# Mutating a nanobody at a helical site on MBF1

A protein surface that mixes hydrophobic side chains with amides, lysines and exposed backbone poses a chemical problem: a binder must cover the nonpolar groups while compensating any polar ones it removes from water. The target here, transcription factor MBF1 from Pleistophoridae, presents such a surface to a nanobody. All structures and outcomes below come from computational prediction, with nothing measured in the laboratory.

Target sequence: MSDQDTKPLIIKKYVKKSVKQEEEVSRLVKLDVKGTKIMVHARENMKMTQKDLAGKINKPVSVVRDIEKGEEVERSVVEMVEKTLGVKVLGGK

Starting nanobody: QVQLQESGGGLVQAGGSLRLSCAASGSDISIGMVTWYRQAPGKQREWVATMNSTGGTFYASSVEGRFTLSRDNAKNTVYLQMNSLKPEDTAVYYCNLFLDLNHYWGQGTQVTVSS

Computed backbone of the complex, before any changes:
Amino acid sequence: MSDQDTKPLIIKKYVKKSVKQEEEVSRLVKLDVKGTKIMVHARENMKMTQKDLAGKINKPVSVVRDIEKGEEVERSVVEMVEKTLGVKVLGGK
Amino acid sequence: QVQLQESGGGLVQAGGSLRLSCAASGSDISIGMVTWYRQAPGKQREWVATMNSTGGTFYASSVEGRFTLSRDNAKNTVYLQMNSLKPEDTAVYYCNLFLDLNHYWGQGTQVTVSS
């Protein structure tokens, strides 16, 4: 009763993995809302456009744009972003 | 309660040096993003330098090569070493901690560089 009186109930379904090839081939990730906000803040704070960041990681600007929208992306690309911006965006603070 | 305290500002002649401190309480400064901004009268606040949670440092082009960030985790403090100061560096310098999608600000420290 306490914390849910003013909020809608959201029932989330667990998405079961469709492939038995687990951690070693799980190369696609999505940033959650917190991760995208951290990424955008870090990039903008340093006065970098999405194009500037894309150039630094040697990727098309669409890749940076898609990451910031929470689209699926290769984990290695997110790690390049994290290294370039010096932040954690996957499960970060 | 997270709080930041800037110190180390003052009056210095052009070509001189100052070291600013941003001491945090209520949170570990090393797990967030620490940014120095500055604001001169009549101007917009300007990004100066950022130390990210991984210890990476980034500088505005106007200060690169002259300003250096460092951190002392035991003192929960980030430093901005400012060398070769110019009159154009005159401003109030603000420390910001970005952590858990929140911004925490100090009250600022005045830096005045005379010619």

Numbering is sequential along each chain. Initially, binder Met33 in CDR1 rests against target His41 and Ala42, while binder Thr35, Tyr37 and Thr50 hydrogen-bond to target Asn45. CDR2 meets the target around Met46 and Leu85, and CDR3 lies along the helix from Lys34 to His41. Each trial mutates the best design so far, called the reference.

## Trial 1: Asn52 to Ile, Asp100 to His

The variant combining Asn52 to Ile and Asp100 to His is predicted to bind worse than the reference. In CDR2, Asn52 hydrogen-bonds to the backbone of target Leu85; in CDR3, Asp100 forms a salt bridge with target Lys34. The replacements remove an amide and a negative charge, but no reliable pose emerges to show which matters.

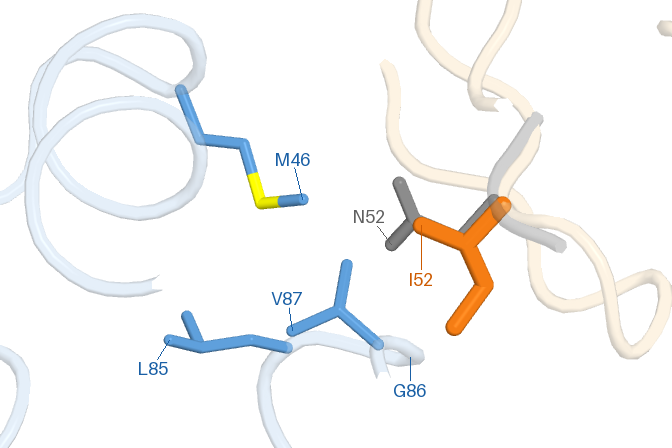
Asn52 to Ile on the reference pose, with the old side chain gray, the new one orange, and target Met46 and Leu85 to Val87 blue. Throughout, dashed lines are the polar contacts of just the one model drawn; some don't hold up in repeat predictions, and the text doesn't count them.

## Trial 2: Phe58 to Val

With Phe58 to Val, the binder likely ranks far above the reference. This CDR2 position keeps its contact with target Met46 and exchanges Leu85 for Lys47. The pose shifts: binder Met33 gains target Asn45 and Met46, and framework Trp47 gains target Lys47, although binder Tyr37 loses its hydrogen bond. The smaller side chain may let the surfaces settle together. Val58 is carried forward.

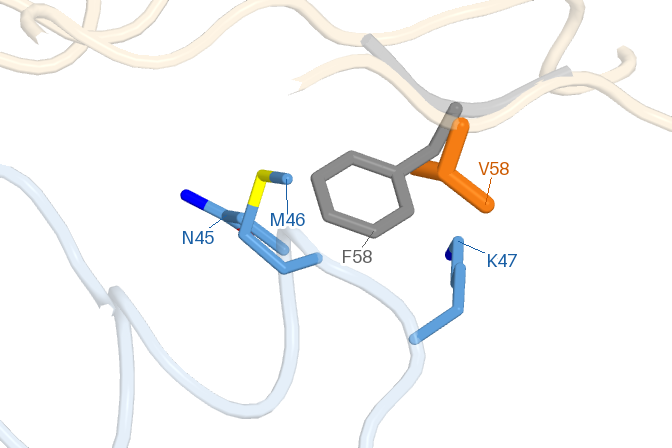
Phe58 to Val near target Asn45, Met46 and Lys47, with the old binder overlaid on the new pose.

## Trial 3: Ser53 to Val, Gly56 to Asp

For Ser53 to Val with Gly56 to Asp, predicted affinity is far lower than the reference's. Within CDR2, Ser53 hydrogen-bonds to the backbone of target Gly86, and Gly56 grazes target Met46. The variant cannot be placed reliably; the lost hydroxyl or the added charge could be responsible.

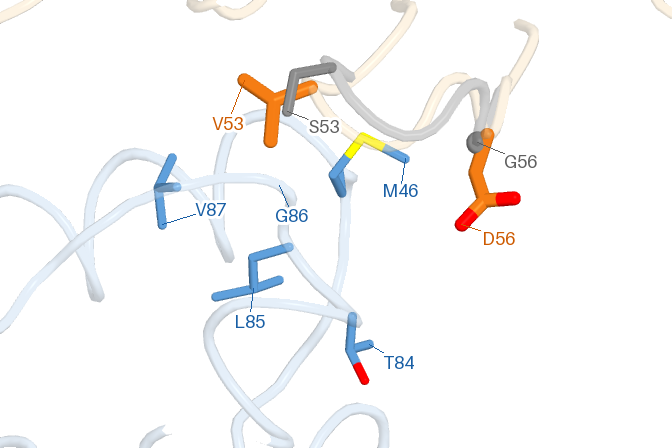
Ser53 to Val and Gly56 to Asp on the reference pose, near target Met46 and Gly86.

## Trial 4: Asn52 to Asp, Ser53 to Lys

Modelling suggests that Asn52 to Asp with Ser53 to Lys greatly loosens binding. The original pair hydrogen-bonds to the target backbone at Thr84, Leu85 and Gly86, whereas the variant has no dependable pose. Aspartate cannot donate as asparagine does, and lysine may be too long.

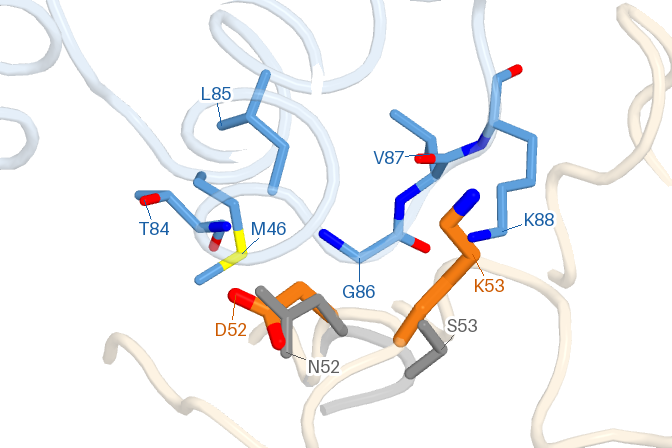
Asn52 to Asp and Ser53 to Lys on the reference pose, near target Thr84 to Lys88.

## Trial 5: Thr54 to Asp, Asp100 to Glu

According to the prediction, Thr54 to Asp with Asp100 to Glu makes the binder much worse at holding the target. Thr54 in CDR2 skims target Lys83, Thr84 and Gly86, while Asp100 pairs with target Lys34. Acids near lysines seem plausible, yet no convincing pose results, and the cause is unresolved.

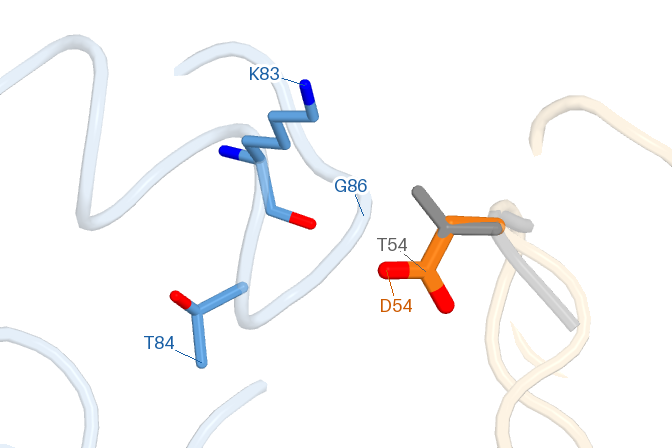
Thr54 to Asp on the reference pose, near target Lys83, Thr84 and Gly86.

## Trial 6: Phe98 to Tyr

Against the reference, Phe98 to Tyr is predicted to leave a far poorer binder. Both rings lie against target His41, so the contacts at this CDR3 position do not explain the loss. Burying the added hydroxyl without a partner is one possible cost.

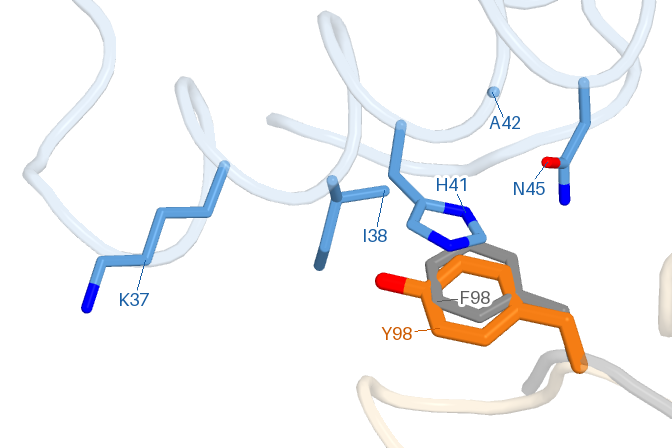
Phe98 to Tyr near target Ile38, His41 and Ala42.

## Trial 7: Asn52 to Phe

The Asn52 to Phe variant is computed to bind far worse than the reference. Asparagine touches target Met46 and Leu85 and hydrogen-bonds to the backbone of Thr84 and Leu85. Phenylalanine yields no trustworthy pose, perhaps because it adds bulk while removing the amide.

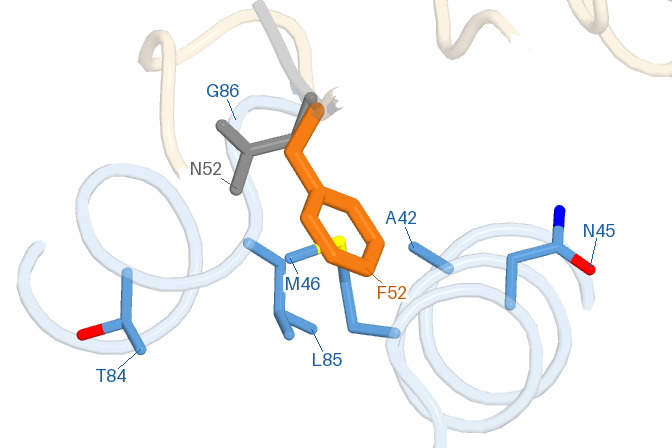
Asn52 to Phe on the reference pose, near target Met46, Thr84 and Leu85.

## Trial 8: Ser53 to Phe

With Ser53 to Phe, the binder likely falls far below the reference. Serine sits against target Gly86 and bonds to its backbone. The variant's placement is uncertain, but a ring cannot replace that bond and may crowd the target loop.

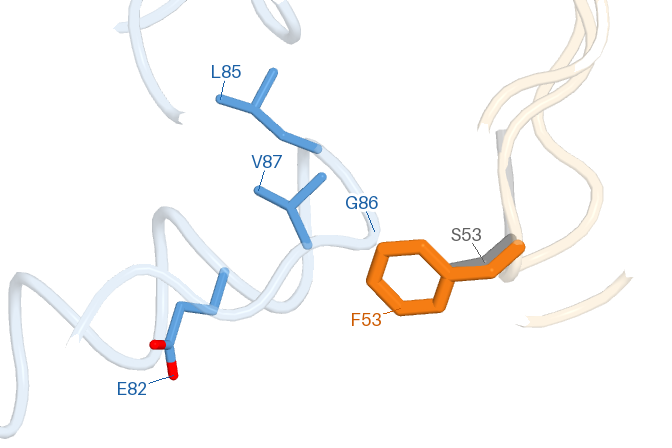
Ser53 to Phe on the reference pose, near target Glu82, Gly86 and Val87.

## Trial 9: Gly56 to Asn

For Gly56 to Asn, predicted affinity is similar to the reference's. A glancing contact with target Met46 gives way to a hydrogen bond with the backbone of Thr84, which may only repay the cost of dehydrating the amide. Gly56 stays.

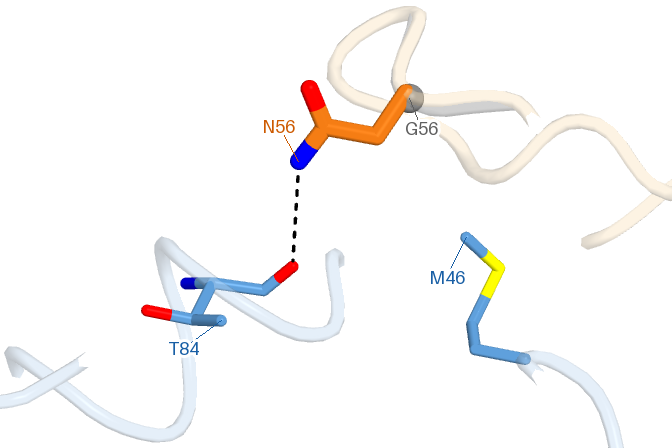
Gly56 to Asn near target Met46 and Thr84.

## Trial 10: Asp100 to Trp, Leu101 to Pro

Modelling suggests that Asp100 to Trp with Leu101 to Pro sharply weakens binding. In the reference, Asp100 pairs with target Lys34, and Leu101 leans on target Lys34, Lys37 and Ile38. No reliable pose remains; added bulk, lost charge or a constrained CDR3 backbone could each contribute.

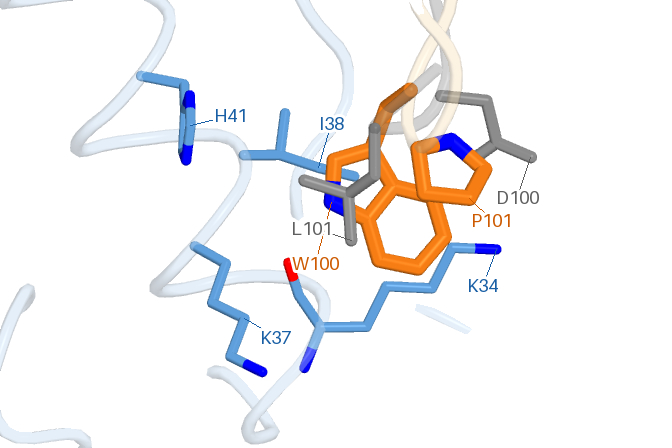
Asp100 to Trp and Leu101 to Pro on the reference pose, near target Lys34, Lys37 and Ile38.

## Trial 11: Phe98 to Lys

According to the prediction, Phe98 to Lys leaves the binder far less able to hold the target. A flexible cation replaces the ring against target His41, and the pose becomes uncertain. Together with the tyrosine result, this suggests a preference for nonpolar side chains.

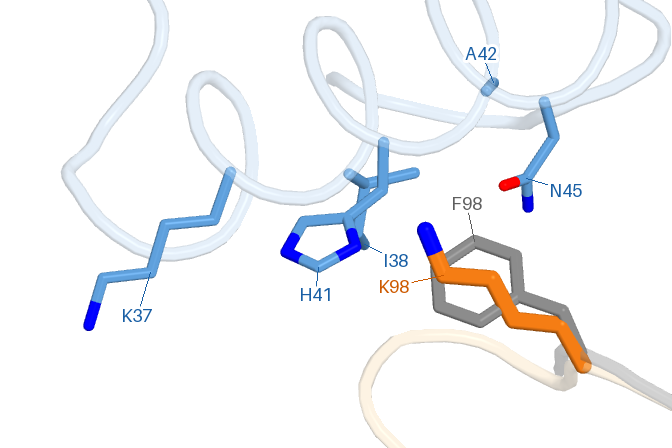
Phe98 to Lys on the reference pose, near target Lys37, Ile38 and His41.

## Trial 12: Asn52 to Tyr

Asn52 to Tyr is predicted to give a much poorer binder than the reference. The amide that bonds to target Thr84 and Leu85 is gone, and no credible pose is found. As with phenylalanine, the ring is probably too large.

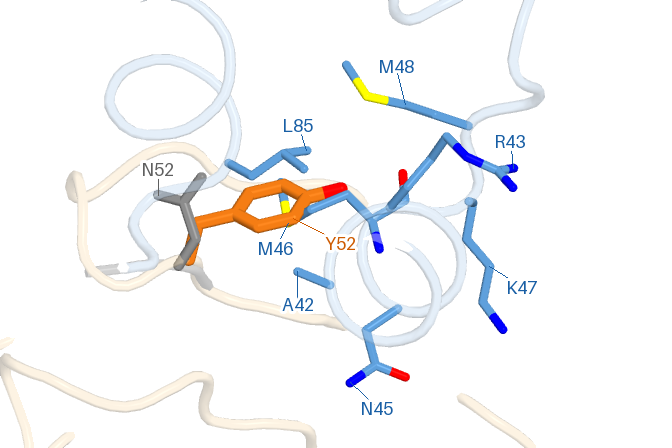
Asn52 to Tyr on the reference pose, near target Asn45, Met46 and Leu85.

## Trial 13: Thr50 to Ala, Thr54 to Val

The variant combining Thr50 to Ala and Thr54 to Val is computed to bind better than the reference. In CDR2, position 50 gives up its hydrogen bond to the backbone of target Asn45, while Val54 sits more firmly against target Gly86. Binder Thr35 and Trp47 gain hydrogen bonds to target Asn45, possibly because alanine makes room, although binder Asn52 loses its bond to target Leu85. Neither mutation can be credited alone, and both are carried forward.

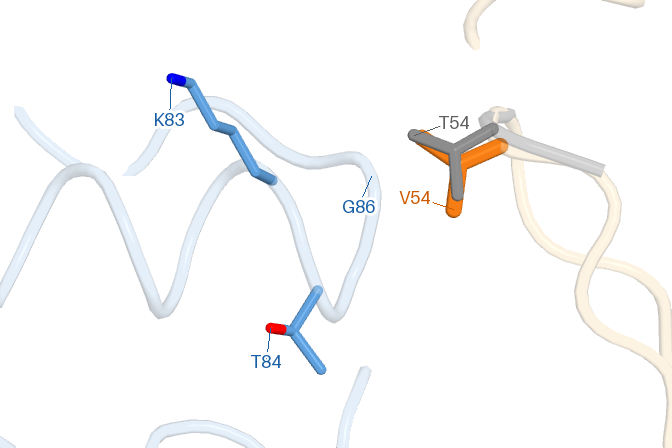
Thr54 to Val near target Lys83, Thr84 and Gly86.

## Trial 14: Asn52 to Thr, Leu101 to Gly

With Asn52 to Thr and Leu101 to Gly, the binder likely ranks far below the reference. There, Asn52 contacts target Met46, and Leu101 contacts target Lys34, Lys37 and Ile38. Both side chains shorten and no dependable pose emerges, but this trial cannot separate their effects.

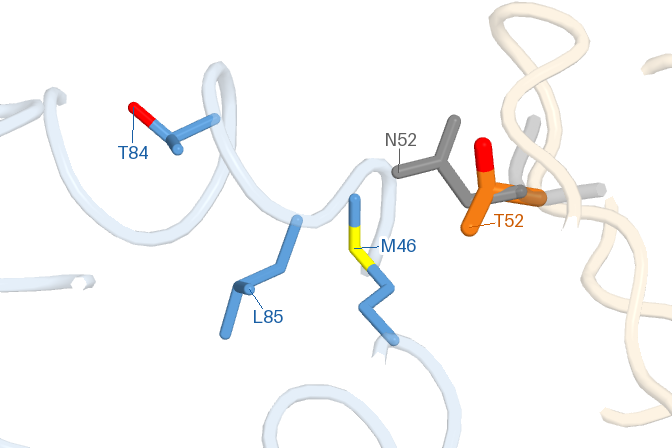
Asn52 to Thr near target Met46, Thr84 and Leu85.

## Trial 15: Val58 to Met

For Val58 to Met, predicted affinity is lower than the reference's. Methionine keeps target Met46 but loses Lys47, and binder Trp47 loses a hydrogen bond to target Asn45. Binder Asn52 trades target Met46 for a bond to Thr84. Compact valine seems to fit better than either methionine or phenylalanine.

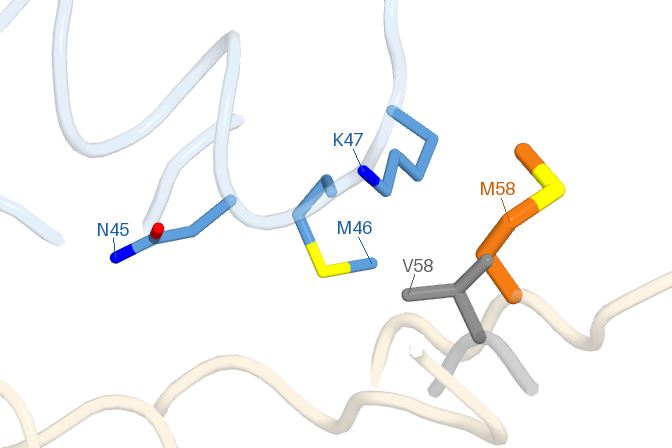
Val58 to Met near target Asn45, Met46 and Lys47.

## Trial 16: Ser53 to Asp

The modelled complex suggests that Ser53 to Asp greatly loosens binding. Aspartate still touches target Gly86, but the hydrogen bond disappears, consistent with a need for a small, neutral donor.

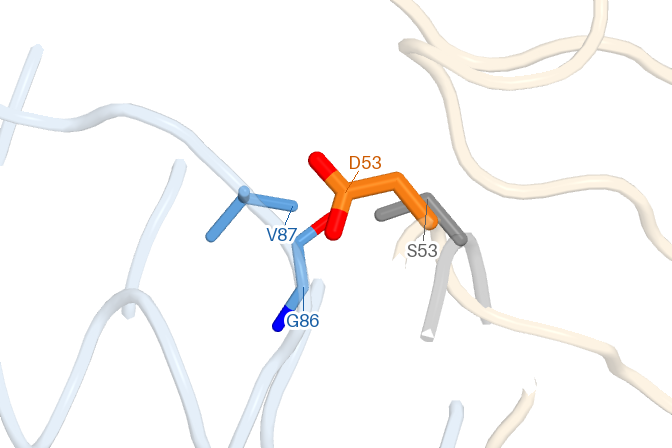
Ser53 to Asp near target Gly86 and Val87.

## Trial 17: Phe98 to Met

According to the prediction, Phe98 to Met makes the binder worse at holding the target. Phenylalanine reaches target Ile38 and His41 in this reference; methionine reaches only His41. The binder also loses the Asp100 salt bridge and a Trp47 hydrogen bond, despite new CDR3 contacts. Ring shape may matter alongside hydrophobicity.

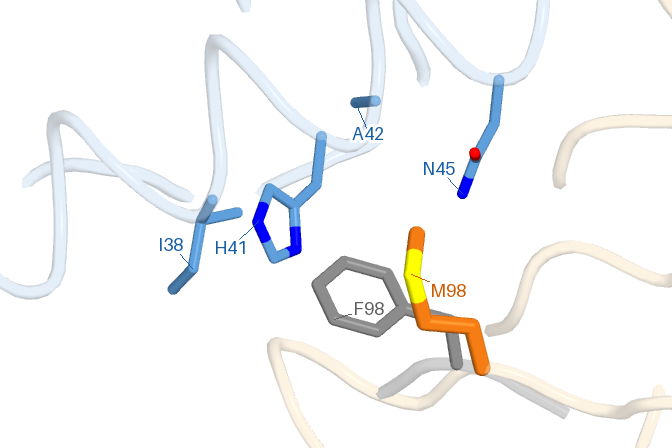
Phe98 to Met near target Ile38, His41 and Asn45.

## Trial 18: Ser53 to Ile

Against the reference, Ser53 to Ile is predicted to leave a far poorer binder. Isoleucine still touches target Gly86 and hydrogen-bonds to it, backbone to backbone. The contacts explain little, although every replacement tried here lacks serine's hydroxyl and small size.

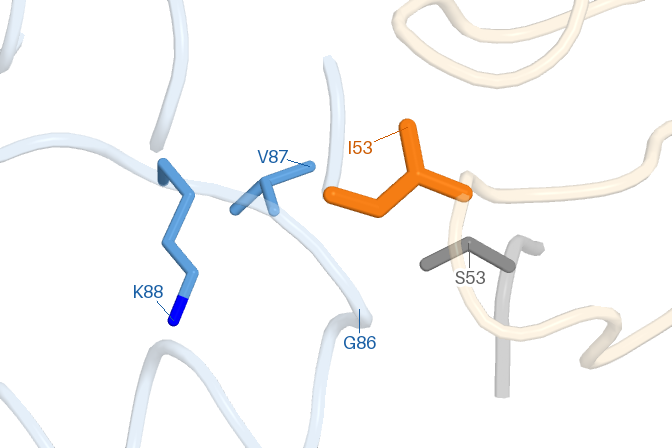
Ser53 to Ile near target Gly86, Val87 and Lys88.

## Trial 19: Leu101 to Gly

The Leu101 to Gly variant is predicted to bind better than the reference, and is kept. Packing against target Lys34, Lys37 and Ile38 dwindles to a light touch on Ile38, and binder Asp100 loses its salt bridge. These losses do not explain the gain, though glycine may relax CDR3. The result implicates Asn52 to Thr, alone or in combination, in the decline of trial 14.

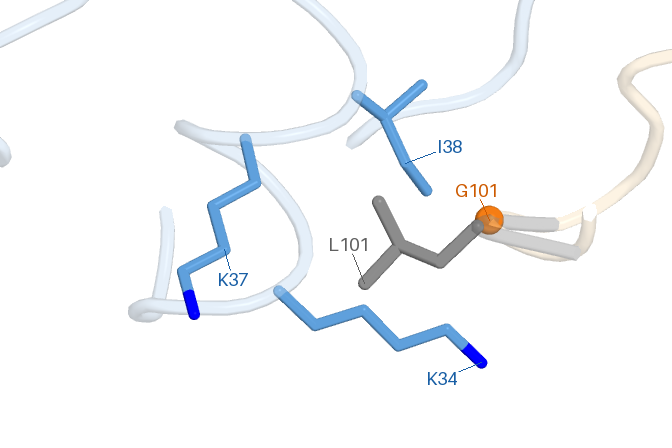
Leu101 to Gly near target Lys34, Lys37 and Ile38.

## What the predictions favor

The best design carries Thr50 to Ala, Thr54 to Val, Phe58 to Val and Leu101 to Gly. Its interface is confidently modelled, and its predicted binding is far better than the starting design's.

Final nanobody: QVQLQESGGGLVQAGGSLRLSCAASGSDISIGMVTWYRQAPGKQREWVAAMNSVGGTVYASSVEGRFTLSRDNAKNTVYLQMNSLKPEDTAVYYCNLFLDGNHYWGQGTQVTVSS

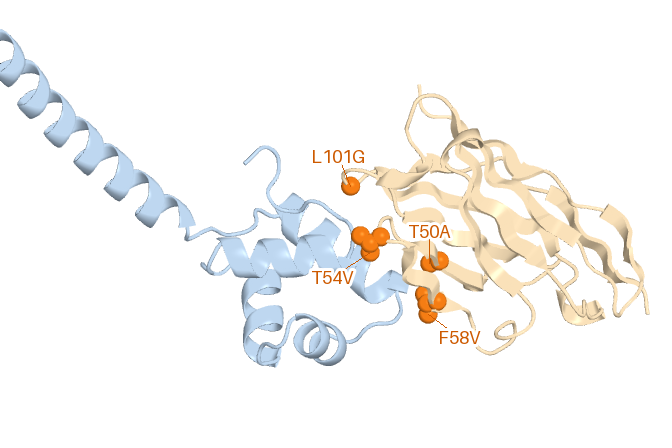
The final complex, with the target pale blue, the binder pale orange and its mutated side chains as orange spheres.

The predictions favor an interface centered on target His41 and Asn45 to Lys47. On the binder, Met33 and a compact Val58 supply nonpolar packing, while Thr35 and Trp47 hydrogen-bond to target Asn45. Binder Phe98 sets a nonpolar ring against target Ile38 and His41, with binder His103 also touching His41. CDR2 fares best with Asn52 and with Ser53 bonded to the backbone of target Gly86.

The predictions disfavor, on the binder, rings at position 52, larger or charged residues at 53, longer side chains at 58, and polar or flexible ones at 98. Neither a large side chain at 101 nor a salt bridge to target Lys34 appears necessary.